Designing a nanobody against cystatin C

The target is cystatin C from Sauria, a small inhibitor of cysteine proteases. The site in question spans a stretch of helix, neighbouring strands and the loops that join them.

Target sequence: RKGRSPVMWHEEGVQRALQFAMSEYNKASNDKFASRVAEVIQAKKQIVSGIRYILDVKVGRTTCTKSAPDMANHLTCNFVVYTIPWQNKISLVNNKCQ

Starting nanobody: AVQLQASGGGFVQPGGSLRLSCAASGFTSSIYFMGWFRQAPGKEREFVSAILLEDGSTYYADSVKGRFTISRDNSKNTVYLQMNSLRAEDTATYYCAAGPWPGGTGGTFHYWGQGTQVTVSS

A model of the two together, with the target as the first chain:
């Protein structure tokens, strides 16, 4: 029951978790240009006292004139988003990029 | 806004069963979860159960796991709480709740229905 289950990256919860993770990533970044998800490698969710989304993605830099992420210069990131919707809680509990 | 109408409470003996219903109406497109909370006199409101509307995943407080089942009727925006093997400590006012994904634009908040009383006694 505490195991991680694969999920489709199209699921609303996964998409919203990625949006939250990228917002926090970009807020913490010193980069002048925002980054976006270039590829979802895998997404999993874990049912605990809430929902943990475990997101492995490639992240690439964008520019004001091109919205597509840079596929040649990307980072591989692991994000863990923890949410308890019925408590209005959401947090980025892991943010590791390489 | 979203309106929640809860029903199904009543008096029941220990070991008995009740089924609560909660119907949502209004601008329901922003609802991510629906669920149930309860509050006994002199106690803080506590989480009972929730269901995610995207995939039907269910969540239960440890105190009700195995005895209560949450379910939904997608065509009517209605959730149900089947309560079996009721105990005196399940006595409380039960509240239906609904809410969006937390942390979005425009903030997060819950919608609450009026309570329905569940009383379990000999």
């Amino acid at each position: 029951r505490k195991g991680r289950s694969p999920v489709m990256w199209h699921e609303e919860g996964v998409q919203r978790a990625l949006q939250f993770a990228m917002s926090e990533y970009n807020k913490a970044s010193n980069d002048k240009f925002a980054s976006r998800v270039a590829e979802v490698i895998q997404a999993k969710k874990q049912i605990v006292s809430g929902i943990r989304y475990i997101l492995d993605v490639k992240v690439g830099r964008t520019t004001c004139t091109k919205s597509a992420p840079d596929m040649a210069n990307h980072l591989t990131c692991n994000f863990v988003v923890y949410t308890i919707p019925w408590q209005n809680k959401i947090s980025l509990v892991n943010n590791k990029c390489q | 806004a979203v309106q929640l109408q809860a029903s199904g409470g009543g008096f029941v003996q220990p070991g008995g069963s009740l089924r609560l219903s909660c119907a949502a109406s209004g601008f329901t497109s922003s609802i991510y979860f629906m669920g149930w909370f309860r509050q006994a006199p002199g106690k803080e409101r506590e989480f009972v159960s929730a269901i995610l509307l995207e995939d039907g995943s269910t969540y239960y407080a440890d105190s009700v796991k195995g005895r209560f089942t949450i379910s939904r009727d997608n065509s009517k925006n209605t959730v149900y709480l089947q309560m079996n093997s009721l105990r005196a400590e399940d006595t409380a006012t039960y509240y239906c709740a609904a809410g969006p994904w937390p942390g979005g634009t425009g903030g997060t908040f819950h919608y609450w229905g009026q309570g329905t009383q569940v009383t379990v006694s000999s």

Every structure here is computed, and every effect on binding is a prediction drawn from the modelled interface rather than a measurement. Numbering runs sequentially along each chain, and CDR1, CDR2 and CDR3 are the nanobody's binding loops. Each trial is compared with the current lead, initially the starting nanobody, which cannot be placed reliably on the target.

Q: Is predicted binding worse or better with lysine in place of Tyr59, in the binder's CDR2?

A: Worse, so tyrosine stays. The edit trades an aromatic ring for a flexible, positively charged chain, but neither design has a reliable pose, so contacts cannot explain the result.

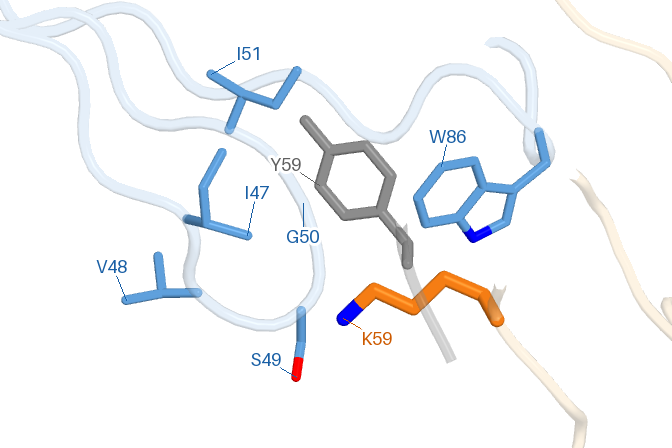
Lysine (orange) in place of binder Tyr59 (gray), with target residues including Ile47, Ile51 and Trp86 in blue. Each close-up shows one of several predicted models, with close polar atoms joined by dashes; some don't hold up in repeat predictions, and the text doesn't count them.

Q: True or false: tryptophan in place of Phe33, in CDR1, strengthens predicted binding.

A: True, and the edit is carried forward. The nanobody now takes a defined position, with its Trp33 against Pro85 and Trp86 of a target loop. The larger ring system probably offers those cyclic side chains a broader nonpolar face.

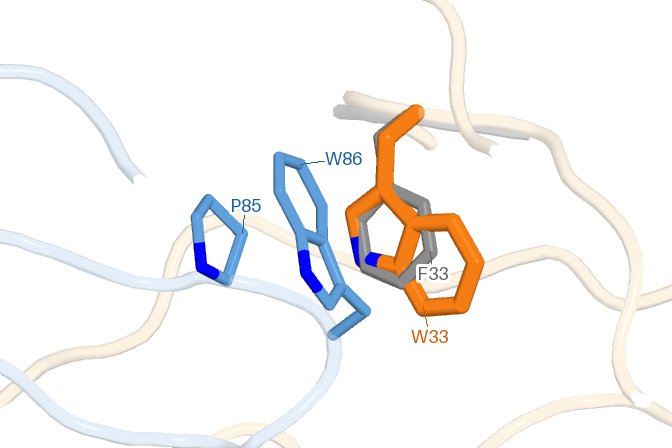
Tryptophan in place of binder Phe33, with target Pro85 and Trp86.

Q: Would you keep or drop leucine in place of Trp101, in CDR3?

A: Either way; predicted binding hardly shifts, and the current lead stays. Trp101 lies against the target's Gly13, Arg16, Ala17, Tyr53, Thr83 and Ile90. Leucine retains Gly13 and Arg16, reaches Pro85 and makes a backbone hydrogen bond to Arg16. Elsewhere, binder Thr108 meets target Asn88, while binder Glu54 loses its hydrogen bond to the target's Gly13 backbone. Gains and losses may simply balance.

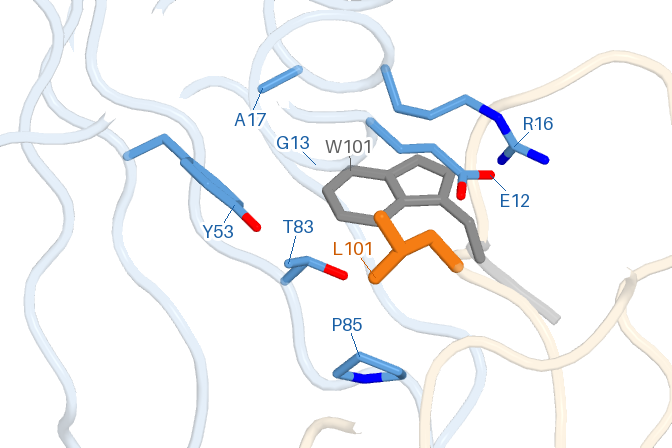
Leucine in place of binder Trp101, with target Gly13, Arg16, Tyr53 and Pro85.

Q: Is glutamine in place of Asp55, in CDR2, tolerated without loss of predicted affinity?

A: No, predicted affinity falls, and aspartate stays. Asp55 forms a salt bridge with target Lys45, whereas the variant has no dependable placement. Glutamine can make hydrogen bonds but is neutral, so the missing charge is a likely cause.

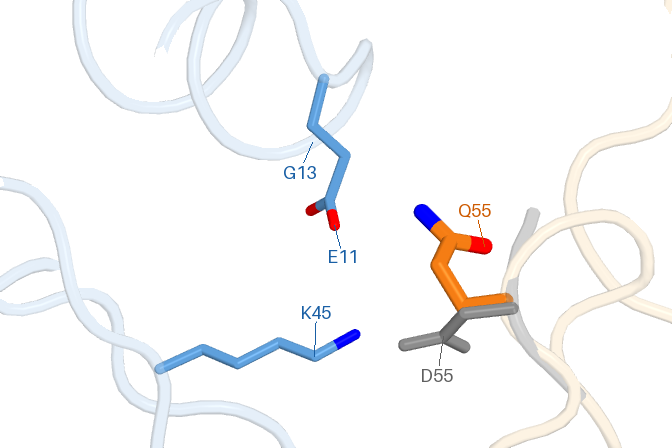
Glutamine in place of binder Asp55, with target Glu11, Gly13 and Lys45.

Q: Is modelled binding worse or better with tyrosine in place of Trp33, in CDR1?

A: Worse, and tryptophan remains. Trp33 rests on target Pro85 and Trp86, but with tyrosine the whole pose becomes uncertain. Phenylalanine also does less well here, which suggests that this loop favors tryptophan's fused rings over a single ring.

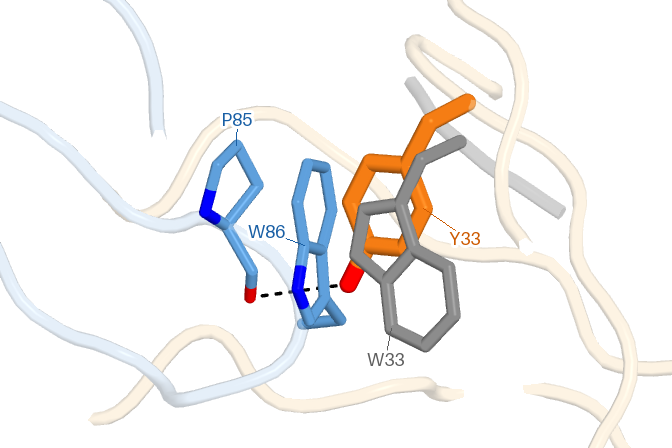
Tyrosine in place of binder Trp33, with target Pro85 and Trp86.

Q: True or false: phenylalanine in place of Tyr59, in CDR2, strengthens computed binding.

A: True, and this becomes the current lead. Phenylalanine preserves tyrosine's contacts with target Ile47, Gly50, Ile51 and Trp86 and adds Ser49. Binder Thr108 also settles against target Asn88, though binder Glu54 gives up a hydrogen bond to the target's Glu12 backbone. The patch around the ring is largely nonpolar, so it plausibly fits better without a hydroxyl.

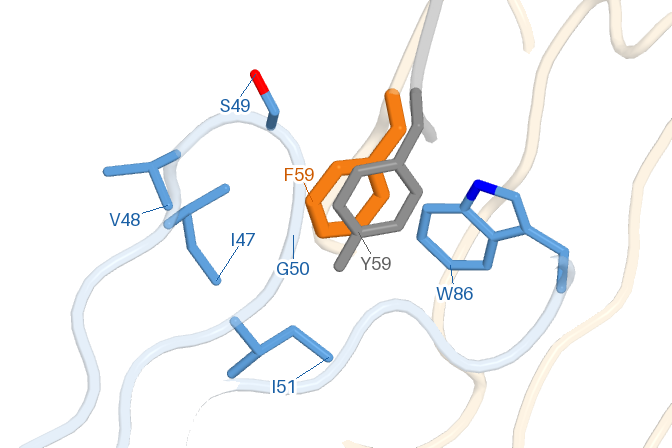
Phenylalanine in place of binder Tyr59, with target Ile47, Ser49, Ile51 and Trp86.

Q: Would you keep or drop a variant with phenylalanine in place of Trp33 (CDR1), valine in place of Leu53 (CDR2) and glutamine in place of Trp101 (CDR3)?

A: Drop it; predicted binding suffers. Phe33 still meets target Pro85 and Trp86, and neither residue at binder position 53 makes lasting contact. Gln101 trades tryptophan's broad reach for packing and a backbone hydrogen bond with target Arg16, while binder Glu54 regains its bond to target Glu12. Losing either tryptophan could contribute, but the edits cannot be separated here.

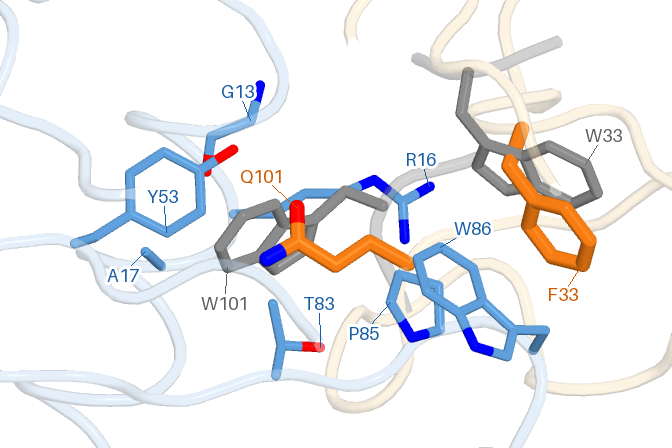
Glutamine in place of binder Trp101 and phenylalanine in place of Trp33, with target Arg16, Tyr53, Pro85 and Trp86.

Q: Is leucine in place of Phe59, in CDR2, tolerated without loss of expected affinity?

A: No, the predicted loss is large, and phenylalanine stays. Its ring spans target Ile47, Ser49, Gly50, Ile51 and Trp86, whereas the leucine variant finds no settled position. Being nonpolar is apparently not enough: this patch seems to need a flat aromatic face.

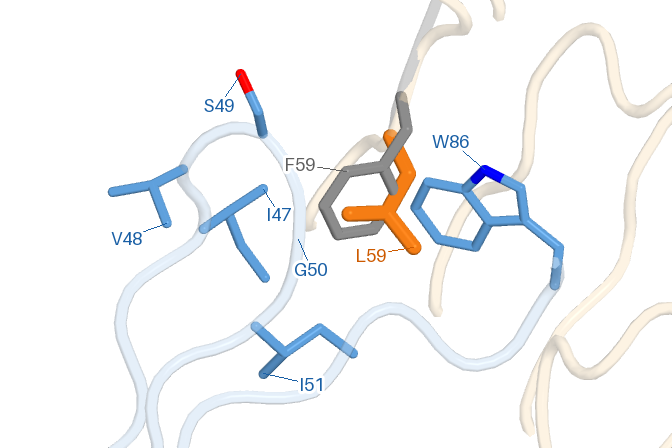
Leucine in place of binder Phe59, with target Ile47, Gly50, Ile51 and Trp86.

Q: Is predicted binding worse or better with glutamate in place of Thr108, in CDR3?

A: Neither; it is about the same, so threonine stays. Threonine sits against target Asn88, which glutamate only grazes, and binder Glu54 recovers its hydrogen bond to the target's Glu12 backbone. Position 108 may be peripheral enough for a charge to remain in water.

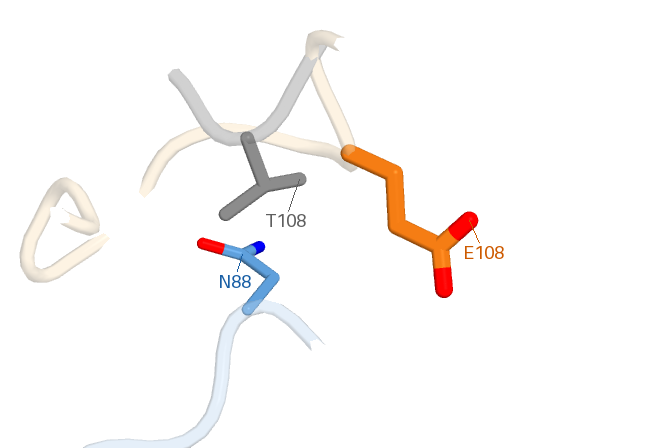
Glutamate in place of binder Thr108, with target Asn88 and the old binder overlaid on the new pose.

Q: True or false: proline in place of Gly103, in CDR3, strengthens modelled binding.

A: True, and proline joins the current lead. Glycine has no consistent contact, and proline only brushes target Asn88 and Ile90. Elsewhere, binder Glu54 and His110 gain hydrogen bonds to the backbones of target Glu12 and Trp86, respectively. Proline restricts the backbone, so it may help by holding the loop in a useful shape.

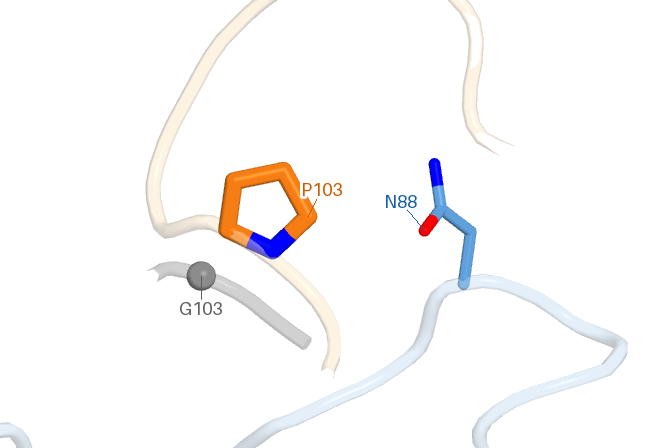
Proline in place of binder Gly103, with target Asn88.

Q: Would you keep or drop a variant with asparagine in place of Tyr32 (CDR1), valine in place of Leu52 and tyrosine in place of Phe59 (both CDR2)?

A: Drop it; predicted binding suffers badly, and the pose is no longer credible. In the current lead, Tyr32 hydrogen bonds to target Tyr53 and leans on Pro85, Leu52 meets target Ile51, and Phe59 covers the nonpolar patch. Tyrosine at 59 is already the less favored choice, but the other edits, which both shrink side chains, may share the blame.

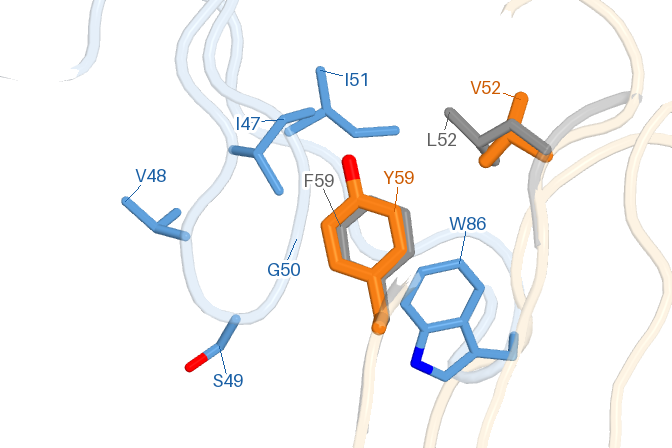
Tyrosine in place of binder Phe59 and valine in place of Leu52, overlaid on the earlier pose, with target Ile47, Ile51 and Trp86.

Q: Are phenylalanine in place of Tyr32 (CDR1), glutamine in place of Pro102 and tyrosine in place of Phe109 (both CDR3) tolerated together?

A: Yes, predicted affinity even improves, and all are carried forward. Phe32 exchanges tyrosine's contacts with target Tyr53 and Pro85 for packing against Gly13 and Ile51. Pro102 rests on target Pro85 and Ile90, whereas glutamine only skims Phe20 and Ile90. Position 109 loses its faint contact with target Asn88.

The surroundings shift too. Binder Glu54 gains a salt bridge to target Lys45, Trp101 a hydrogen bond to target Tyr53, and Pro103 firmer contact with target Asn88. Binder Trp33, Glu54 and Trp101 lose packing against target Pro85, Glu12 and Gly13, respectively. The benefit may lie in this rearrangement, and no single edit can claim it.

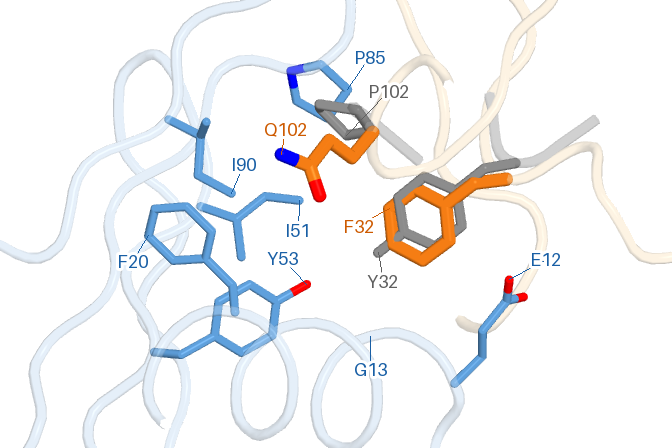
Phenylalanine in place of binder Tyr32 and glutamine in place of Pro102, with target Gly13, Phe20, Ile51, Tyr53 and Ile90.

Q: Is computed binding worse or better with glutamine in place of Leu52, in CDR2?

A: Far worse, so leucine stays. It nestles against target Ile51, while the variant cannot be positioned with confidence. A polar amide is probably a poor partner for that hydrocarbon side chain.

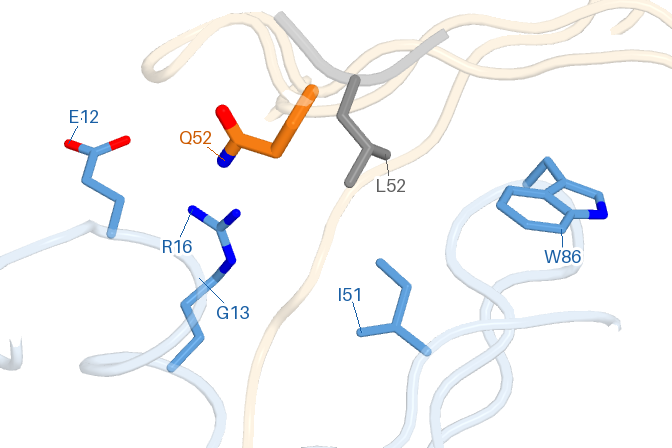
Glutamine in place of binder Leu52, with target Gly13, Ile51 and Trp86.

Q: True or false: leucine in place of His110, in CDR3, strengthens predicted binding.

A: False; it is essentially unchanged, and histidine stays. Both side chains lie against target Trp86, and binder Trp33 regains contact with target Pro85. Either residue seems to supply enough surface here.

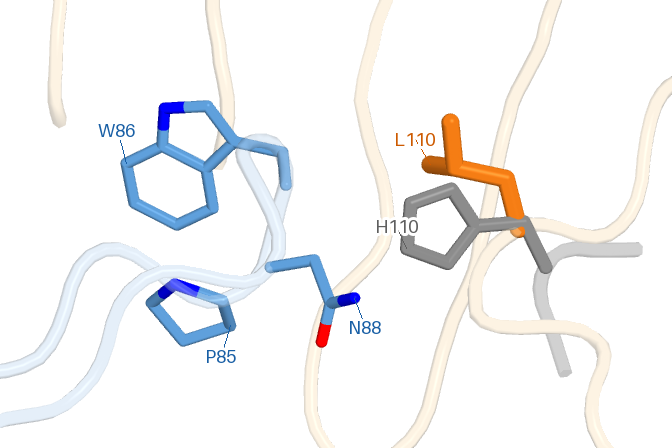
Leucine in place of binder His110, with target Pro85, Trp86 and Asn88.

Q: Would you keep or drop a variant with tryptophan in place of Ser29, isoleucine in place of Trp33 (both CDR1) and glutamine in place of Trp101 (CDR3)?

A: Drop it; expected binding falls sharply, and no clear pose emerges. In the current lead, Ser29 scarcely reaches target Glu12, but Trp33 presses on target Trp86, and Trp101 spans the helix and strands while hydrogen bonding to target Tyr53. Removing those large side chains is a plausible cause, though added bulk at 29 could also matter.

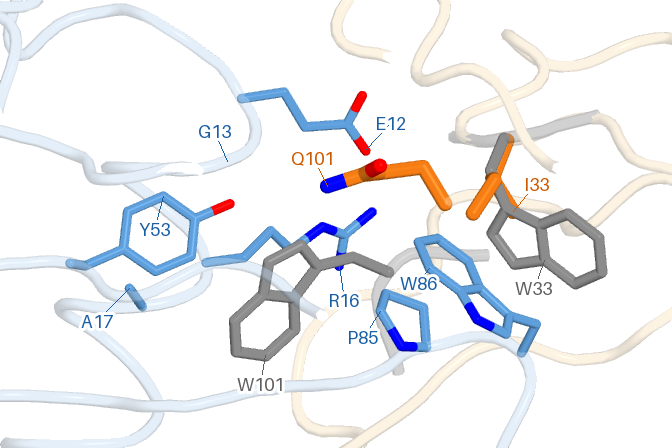
Glutamine in place of binder Trp101 and isoleucine in place of Trp33, overlaid on the earlier pose, with target Arg16, Tyr53 and Trp86.

Q: Is leucine in place of Phe32, in CDR1, tolerated without loss of modelled affinity?

A: No, predicted affinity drops steeply, and phenylalanine stays. The ring contacts target Gly13 and Ile51, whereas leucine meets Glu12 instead. The smaller side chain apparently cannot bridge helix and strand.

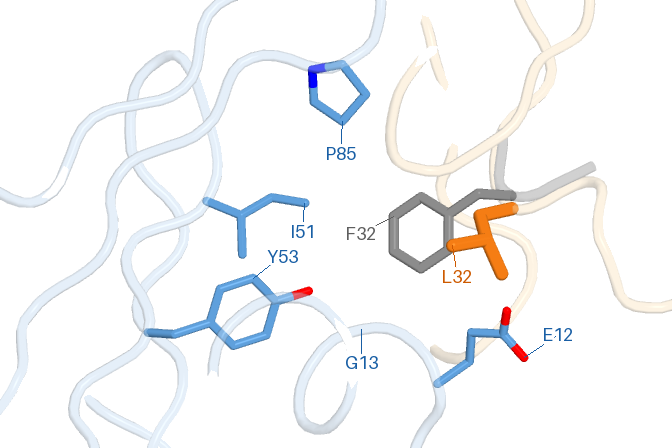
Leucine in place of binder Phe32, with target Glu12, Gly13 and Ile51.

The best design overall is: AVQLQASGGGFVQPGGSLRLSCAASGFTSSIFWMGWFRQAPGKEREFVSAILLEDGSTFYADSVKGRFTISRDNSKNTVYLQMNSLRAEDTATYYCAAGPWQPGTGGTYHYWGQGTQVTVSS

It differs from the start in carrying Phe32, Trp33, Phe59, Gln102, Pro103 and Tyr109. Its predicted binding is far better, although confidence in the modelled interface is only moderate.

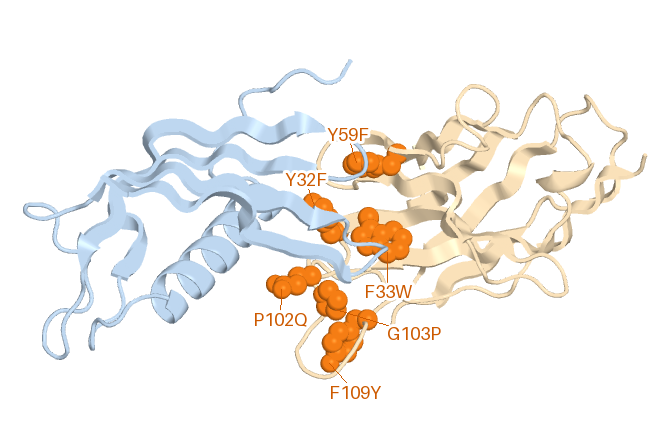
The final complex, with the target pale blue, the binder pale orange and the side chains changed from the start as orange spheres.

Against this target, the predictions favor aromatic and nonpolar cover for its Trp86 and its stretch from Ile47 to Ile51. On the binder, that means tryptophan at 33, phenylalanine at 32 and 59, and leucine at 52. Binder Ala50, His110 and the framework's Phe37 and Phe47 complete the setting around target Trp86. The predictions also favor aspartate at 55, which joins Glu54 in pairing with target Lys45, and proline over glycine at 103.

Binder Trp101 makes broad contact, yet leucine does about as well in an earlier lead, and glutamate at 108 and leucine at 110 are also tolerated. The predictions argue against leucine at 32 or 59, lysine at 59, a single ring at 33, and glutamine at 52 or 55. Glutamine at 101 is suspect too, though it appears only alongside other edits.